Scientist: A leucine flanked by acidic residues stands out at this site on the nitrate ABC transporter ATP-binding protein from an Acidobacteriota bacterium.

The target sequence is: MNGSFMTIPAIPHARIGMIVGLLEQLNDHGGKVDVYKLSQALRFELDDLVPITEAAELLGFVKIESGDLEFRDLGRSVIDGDENAKKAIFRRQIMANVPLVNRIIVELENEDDHRIGRERILKSLEYSFTPEESERQLNTVVDWARYAELFDYDHDADEFFIPETAETA

The starting minibinder, 68 residues long, is: MKDKKEVIEEIKELLKDFPPFMSDVRRQLLLRLLKFVENGDATEEELDKIEELLKRIFESAAKKYRIP

Here is the predicted structure of the unmutated complex.
């Protein structure tokens, strides 16, 4: 039984830049804002803003209560930090809150060459998700892991791998 | 589905048996929308948008998962 994938919400489809942009907008609105009104101010449809908000909440940067989006302390730290501080915070929060990322890291570390094939990960995702969603989950994970300098993806080989820079950024 | 009463009932039904695969963000949004409609603040245009949003929010989340 693959209960962990069936019980874990899908990773929200939000790029790192969109998450940071949401936090910047929250800051511009004084640290607390109604999400419905924010979507109108940004010219976003509300359901386009939802996955960005979900990602920020998952990573521990915001809380939402009755539609009011509000900073958590760590979300303020992201905005106040330079690029290296942002990466360090994202790295920590992704590892703490995104089980798929940790699973990929463990599988990579268990291989002598620190590489695993794309298909191996996709097949495991397809136990829980449709093939289309599995691809989107993988794309989101790669975007987040690249930014956090945890692992990368080799398009020529169709493999995940740990780059030399994963420990120094 | 533009009827204020129908929109309120739909939101209440979604909240009553809220799926465990749905985020708390979506739950909090439903609570915000319910309050907005119940208080009579929503225009007819806003009720239409809310109904469309409810469909997209629920259908998009559910469509991600493989059906056994």

How do they meet?

Colleague: The binder's second and third helices lie against that leucine and its surroundings, while its tail follows a target loop. Every complex here is a computed model, so each outcome is a prediction rather than a measurement. Swaps are always in the binder, and each round is compared with the current lead, initially the starting design.

Scientist: What happens with Val25Lys and Lys64His?

Colleague: They are predicted to weaken binding greatly. In the lead, Val25 on the second helix rests against target Thr53, Glu54, Glu57 and Ile64, while Lys64 in the tail makes a backbone hydrogen bond with target Thr130. The variant has no reliable placement, so neither swap can be singled out.

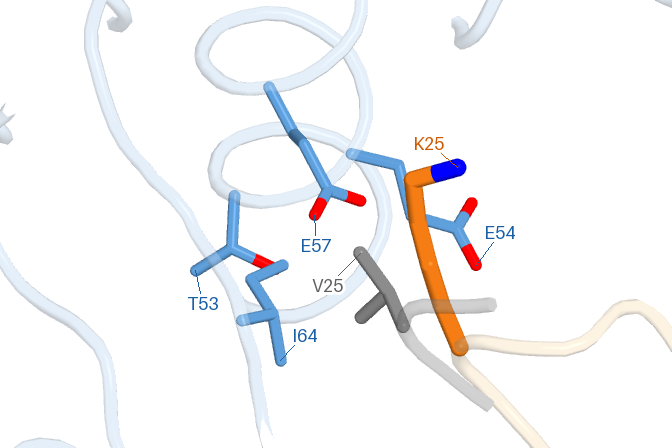
Val25Lys is shown with target Thr53, Glu54, Glu57 and Ile64, with the old side chain gray, the new one orange and target residues blue. Only one of the repeated predictions is pictured each time, with dashes for its possible hydrogen bonds; the description keeps to bonds found in a majority of the models.

Scientist: And Arg26Ala with Lys64Leu?

Colleague: That pair scores far below the lead. It removes Arg26, which touches target Val50 and forms a salt bridge with target Glu54, and the lysine lying against target Glu133. The modeled arrangement is too uncertain to show which change matters.

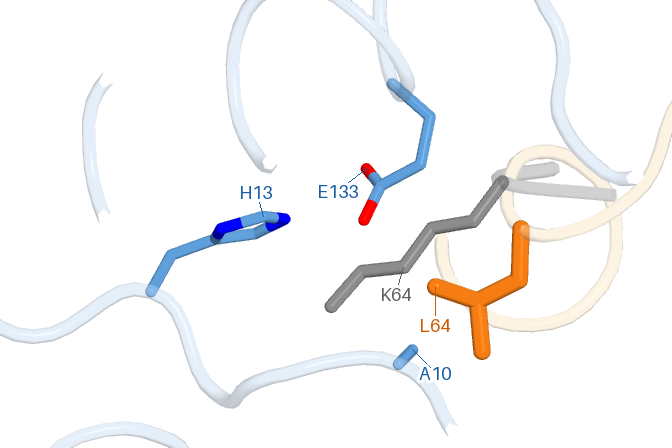
Lys64Leu is shown with target Ala10, His13 and Glu133.

Scientist: What about Leu29Val and Arg56Lys?

Colleague: Predicted binding is about the same, so the lead stays. Valine on the second helix still meets target Leu46, and lysine on the third preserves the salt bridge to target Asp47. Each keeps the general chemistry of the residue it replaces.

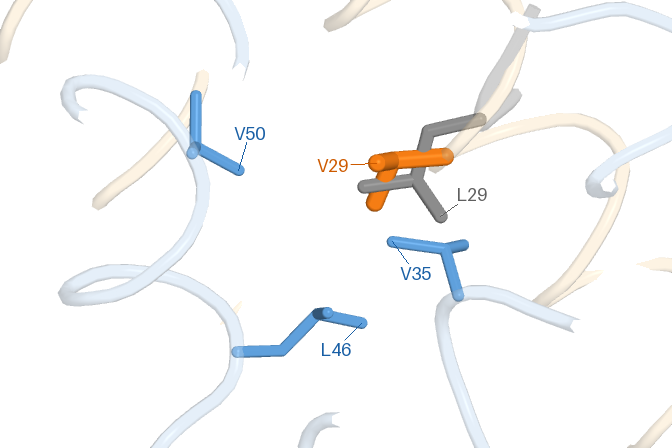
Leu29Val appears with target Val35, Leu46 and Val50.

Scientist: How do Gln28Ser and Tyr65Phe fare?

Colleague: The variant is predicted to bind worse. Serine on the second helix still hydrogen-bonds to the target backbone but loses glutamine's contact with target Glu65. In the tail, phenylalanine stays against target Phe129 but lacks tyrosine's hydroxyl, and the bonds to the backbone of target Ile8 and Ala10 disappear. Either loss could contribute.

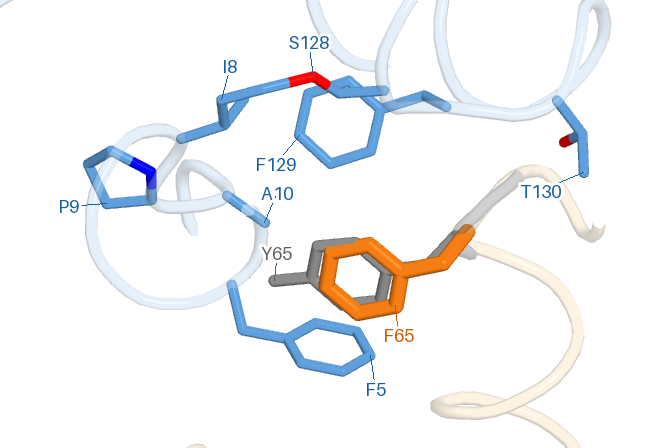
Tyr65Phe is shown with target Ile8, Ala10 and Phe129.

Scientist: The next round pairs Leu29Ile with Lys49Arg.

Colleague: It is predicted to strengthen binding, and both swaps enter the current lead. Isoleucine touches target Leu46 just as leucine does, and neither residue at binder position 49, on the third helix, makes a lasting target contact. The contacts don't explain this gain.

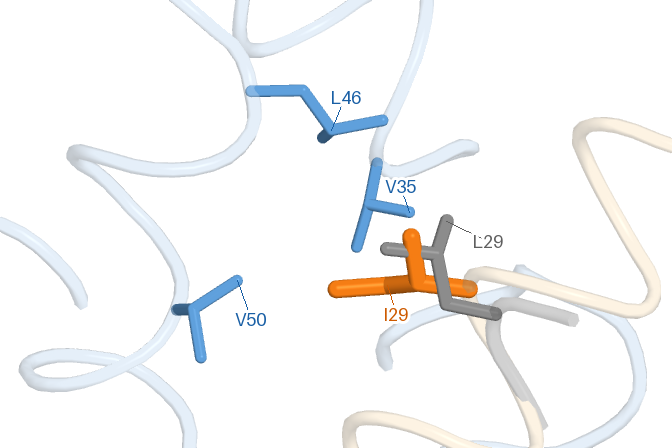
Leu29Ile is shown with target Val35, Leu46 and Val50.

Scientist: What do Ile57Arg and Tyr65Asn do?

Colleague: Together they score far below the new lead. Ile57 on the third helix only grazes target Asp47, whereas arginine forms a salt bridge with target Asp48. But asparagine gives up tyrosine's bond to target Ala10 and most of its contact with target Phe129, and binder Arg56 loses its bridge to target Glu45. A new charge pair apparently cannot offset those losses.

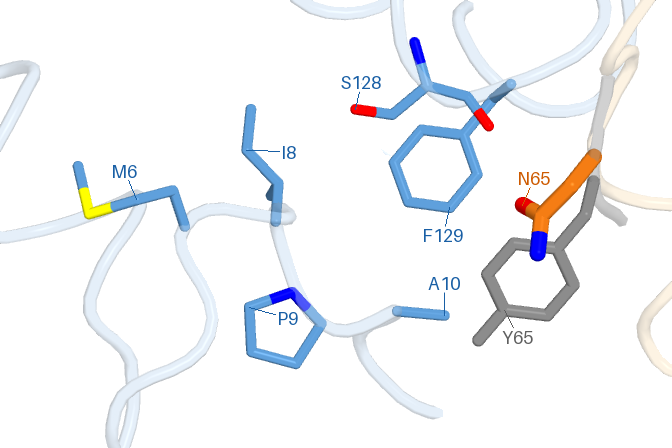
Tyr65Asn appears with target Ala10, Ser128 and Phe129.

Scientist: And Leu33Phe with Ile57Leu?

Colleague: This design is predicted to bind better and becomes the current lead. Phenylalanine on the second helix offers a broader surface to the same partners, target Tyr36 and Leu46. Leucine, branching farther from the backbone than isoleucine, now settles against target Asp47 and Val50. Fuller packing is a plausible reason, though the credit can't be divided.

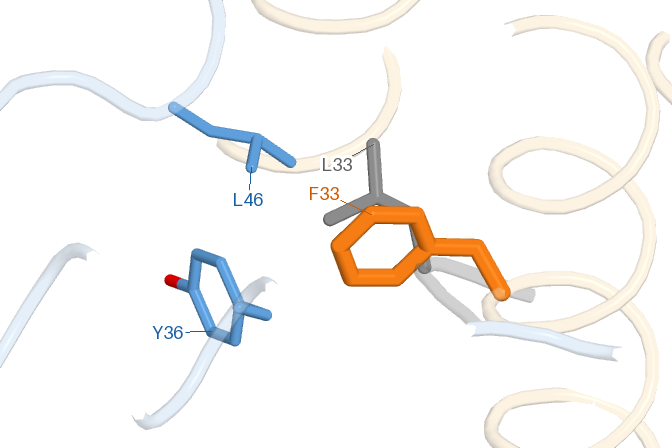
Leu33Phe is shown with target Tyr36 and Leu46.

Scientist: What comes of Gln28Asn and Leu53Val?

Colleague: They are predicted to weaken binding. Asparagine still lies along target Ile64 and Glu65, but the backbone bond to target Gly67 goes. On the third helix, Leu53 rests against target Leu46 and Asp47, while valine hardly reaches the former. Shorter side chains may loosen the fit here.

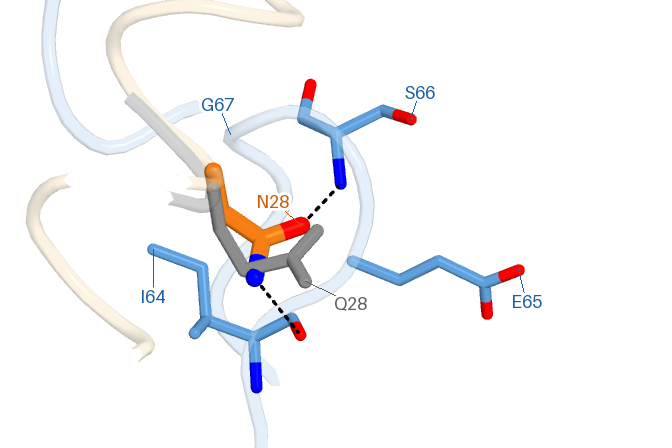
Gln28Asn is shown with target Ile64, Glu65, Ser66 and Gly67.

Scientist: How about Gln28Glu and Arg56Glu?

Colleague: They score about level with the lead and aren't kept. Glu28, similar in shape to glutamine, retains its contacts. Glu56 gives up salt bridges to target Glu45 and Asp47 and puts a negative charge near the latter. That suggests these bridges add little, unless the other swap compensates.

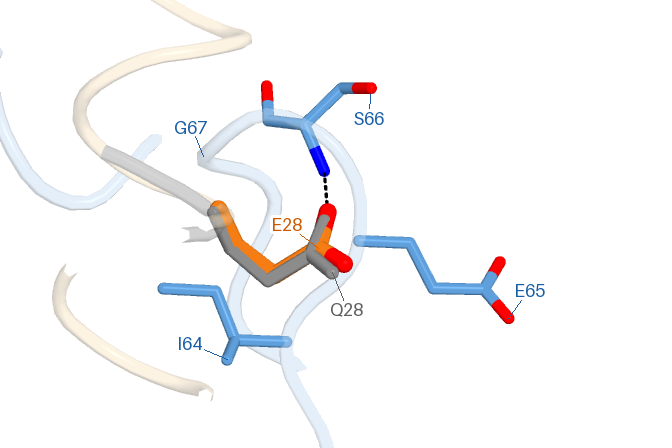
Gln28Glu appears with target Ile64, Glu65, Ser66 and Gly67.

Scientist: Next come Gln28Trp and Phe33Tyr.

Colleague: That variant is predicted to bind far worse, and its position on the target is unresolved. Tryptophan may be too bulky where glutamine bonds to the backbone of target Ser66, or tyrosine's hydroxyl may sit poorly by target Tyr36 and Leu46. Both explanations are conjecture.

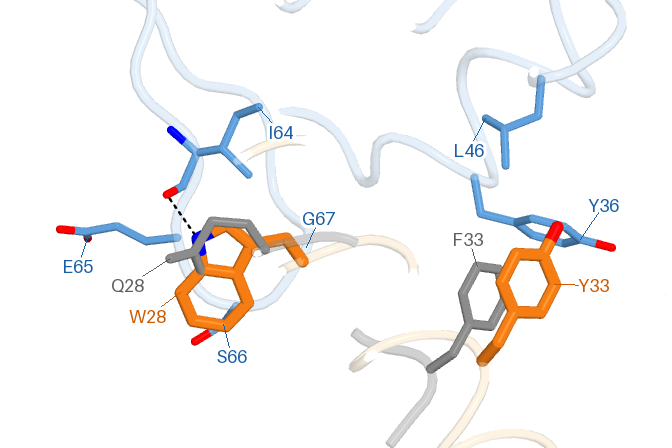
Gln28Trp and Phe33Tyr are shown with target Tyr36, Leu46 and Ile64 through Gly67.

Scientist: What about Leu31Val and Lys35Tyr?

Colleague: Predicted binding hardly changes, and the lead stands. Both sit on the second helix. Valine makes fuller contact with target Ser66 than leucine does, to no evident benefit, while binder position 35 has no consistent partner either way.

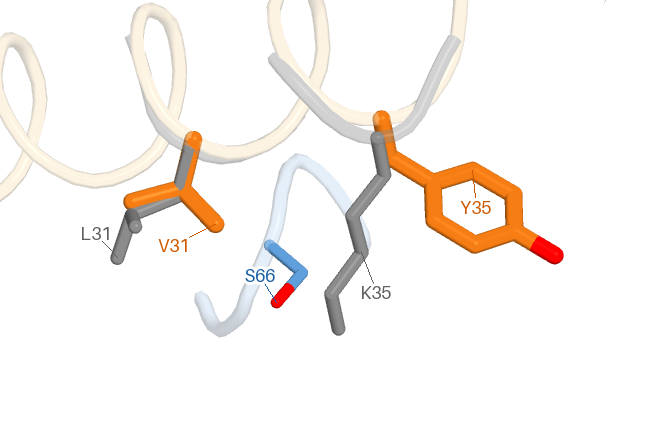
Leu31Val and Lys35Tyr are shown with target Ser66.

Scientist: And Arg26Ala together with Leu53Ser?

Colleague: The pair scores above the lead, so both are carried forward. Alanine gives up the salt bridge to target Glu54, but serine touches target Glu45 and Leu46 and hydrogen-bonds to the latter's backbone. Elsewhere, binder Gln28 gains a bond to the backbone of target Ile64, binder Ile29 reaches target Leu49, and binder Asp24 no longer sits near the like charge of target Glu57. The smaller side chains may let the helices settle differently.

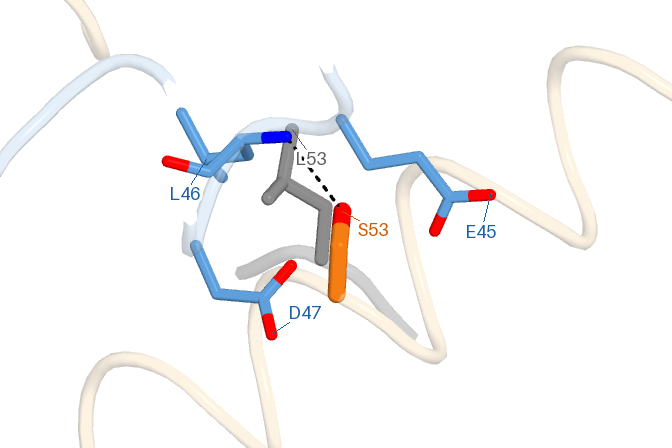
Leu53Ser is shown with target Glu45, Leu46 and Asp47, with the old binder laid onto the new pose.

Scientist: How does a round with Lys63Leu and Lys64Leu go?

Colleague: It is predicted to weaken binding. Both lysines, where the third helix gives way to the tail, bond through their backbones to target Thr130. Those bonds vanish, although Leu64 lies against target Ala10, Phe129 and Glu133. Changing side chains seems able to displace a useful stretch of backbone.

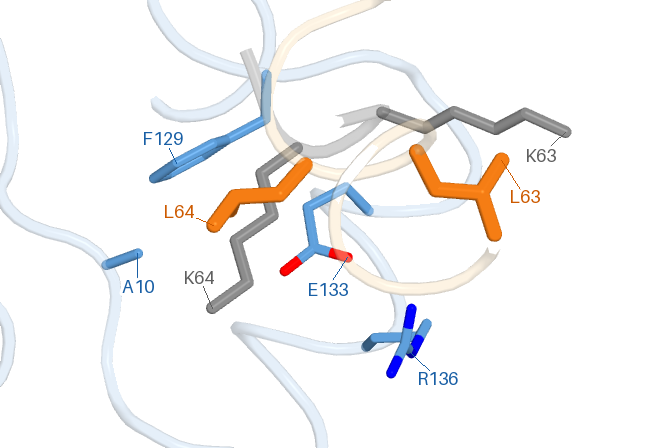
Lys63Leu and Lys64Leu appear with target Ala10, Phe129, Glu133 and Arg136.

Scientist: What follows from Val25Tyr and Arg66Ile?

Colleague: The design scores below the lead. Tyrosine hydrogen-bonds to target Glu57 but loses valine's contacts with target Thr53 and Glu54, and binder Gln28 and Ile29 lose contacts too, perhaps because the ring crowds the helix. In the tail, isoleucine keeps the backbone pairing with target Ser128 but cannot reproduce arginine's bond to the backbone of target Glu126.

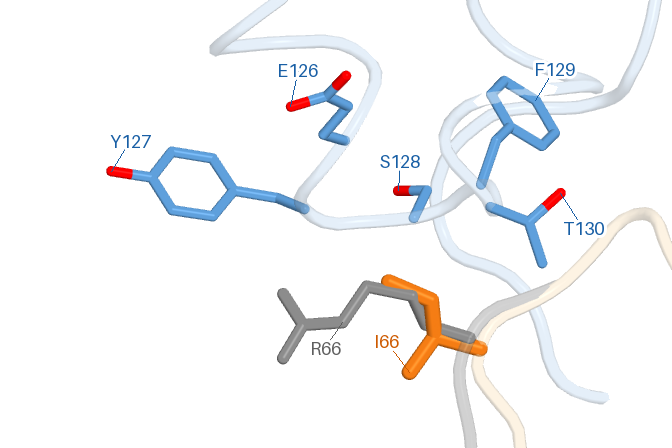
Arg66Ile is shown with target Glu126, Ser128 and Phe129.

Scientist: And Lys12Arg with Pro68Asn?

Colleague: The prediction is essentially unchanged, so neither is adopted. These positions, on the first helix and at the tail's tip, make no persistent target contact before or after.

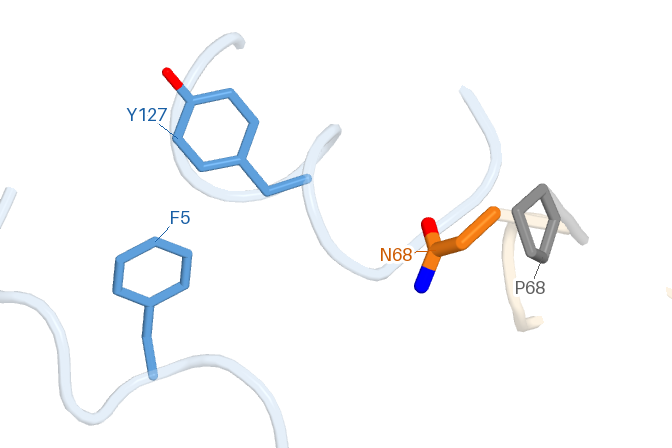
Pro68Asn is shown with target Phe5 and Tyr127.

Scientist: What do Arg56Lys and Leu57Ala give?

Colleague: A design predicted to bind far worse. Lysine still touches target Asp47 but loses arginine's salt bridges. Alanine only brushes that residue, whereas leucine covers target Leu46, Asp47 and Val50. Since the earlier pairs altering binder position 56 make little difference, the missing leucine is the likelier cause.

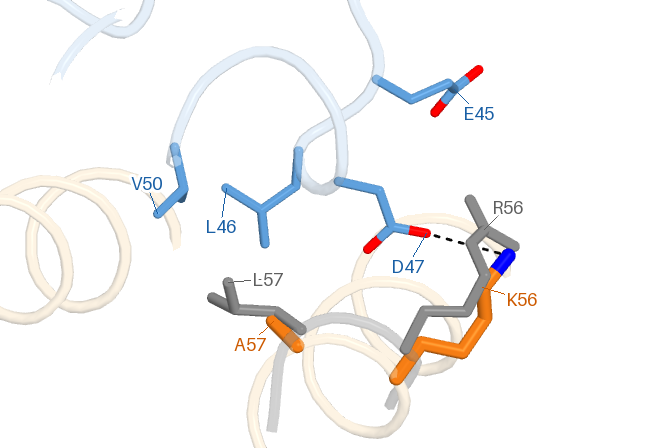
Arg56Lys and Leu57Ala appear with target Glu45, Leu46, Asp47 and Val50.

Scientist: How about Ser23Arg and Ile29Arg?

Colleague: They are predicted to weaken binding sharply, leaving no dependable model of the complex. In the lead, Ser23, just before the second helix, hydrogen-bonds to target Glu54, and Ile29 nestles among target Val35, Leu49, Val50 and Thr53. Burying a long charged side chain in that largely nonpolar patch is probably costly, though either swap could be responsible.

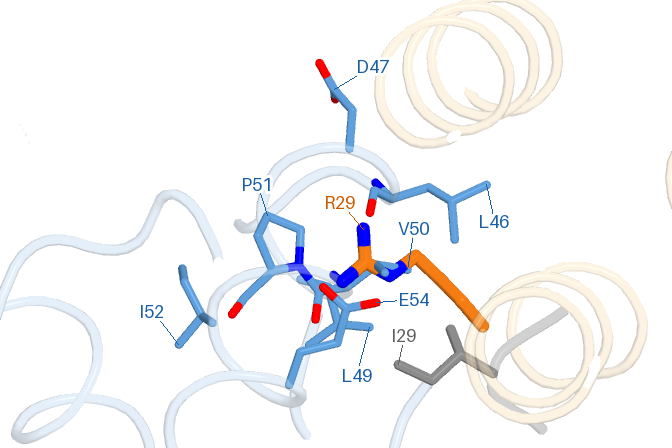
Ile29Arg is shown with target Leu46, Leu49, Val50 and Glu54, with the variant laid onto the earlier design's pose.

Scientist: Which design is best overall?

Colleague: The one carrying Arg26Ala, Leu29Ile, Leu33Phe, Lys49Arg, Leu53Ser and Ile57Leu. It is predicted to bind far better than the start, with a confidently modeled interface.

Its sequence is: MKDKKEVIEEIKELLKDFPPFMSDVARQILLRFLKFVENGDATEEELDRIEESLKRLFESAAKKYRIP

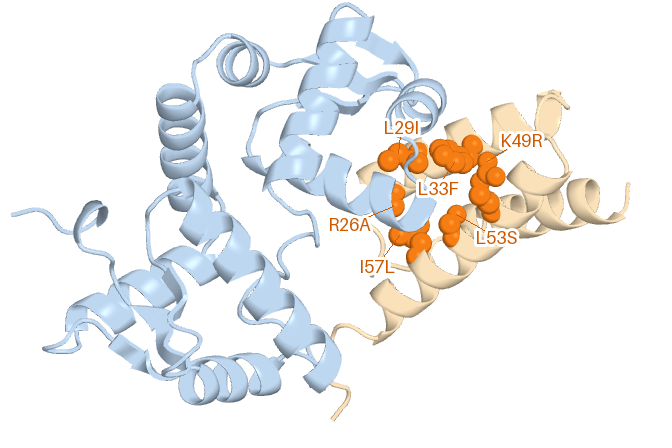
The whole final complex is shown with the target pale blue, the binder pale orange and side chains that differ from the start as orange spheres.

Scientist: So what does this target want from a binder?

Colleague: The predictions favor a nonpolar center, with binder Ile29, Phe33 and Leu57 covering the patch around target Leu46, Leu49 and Val50, and compact Val25 alongside. Around it they favor hydrogen bonds to the target backbone, from a glutamine-sized side chain at binder position 28 and from Ser53, paired with a small Ala26. Toward the tail, they favor keeping Lys63 and Lys64 with their backbone bonds, Tyr65 with its ring and hydroxyl, and Arg66.

Because the swaps come in pairs, these individual preferences are inferences. The predictions argue against bulky or positively charged replacements at binder positions 25 and 29, tryptophan at 28, alanine or arginine at 57, and disturbing the tail's hydrogen bonds. Acidic as the site is, close fit and backbone bonding appear to count for more than added salt bridges.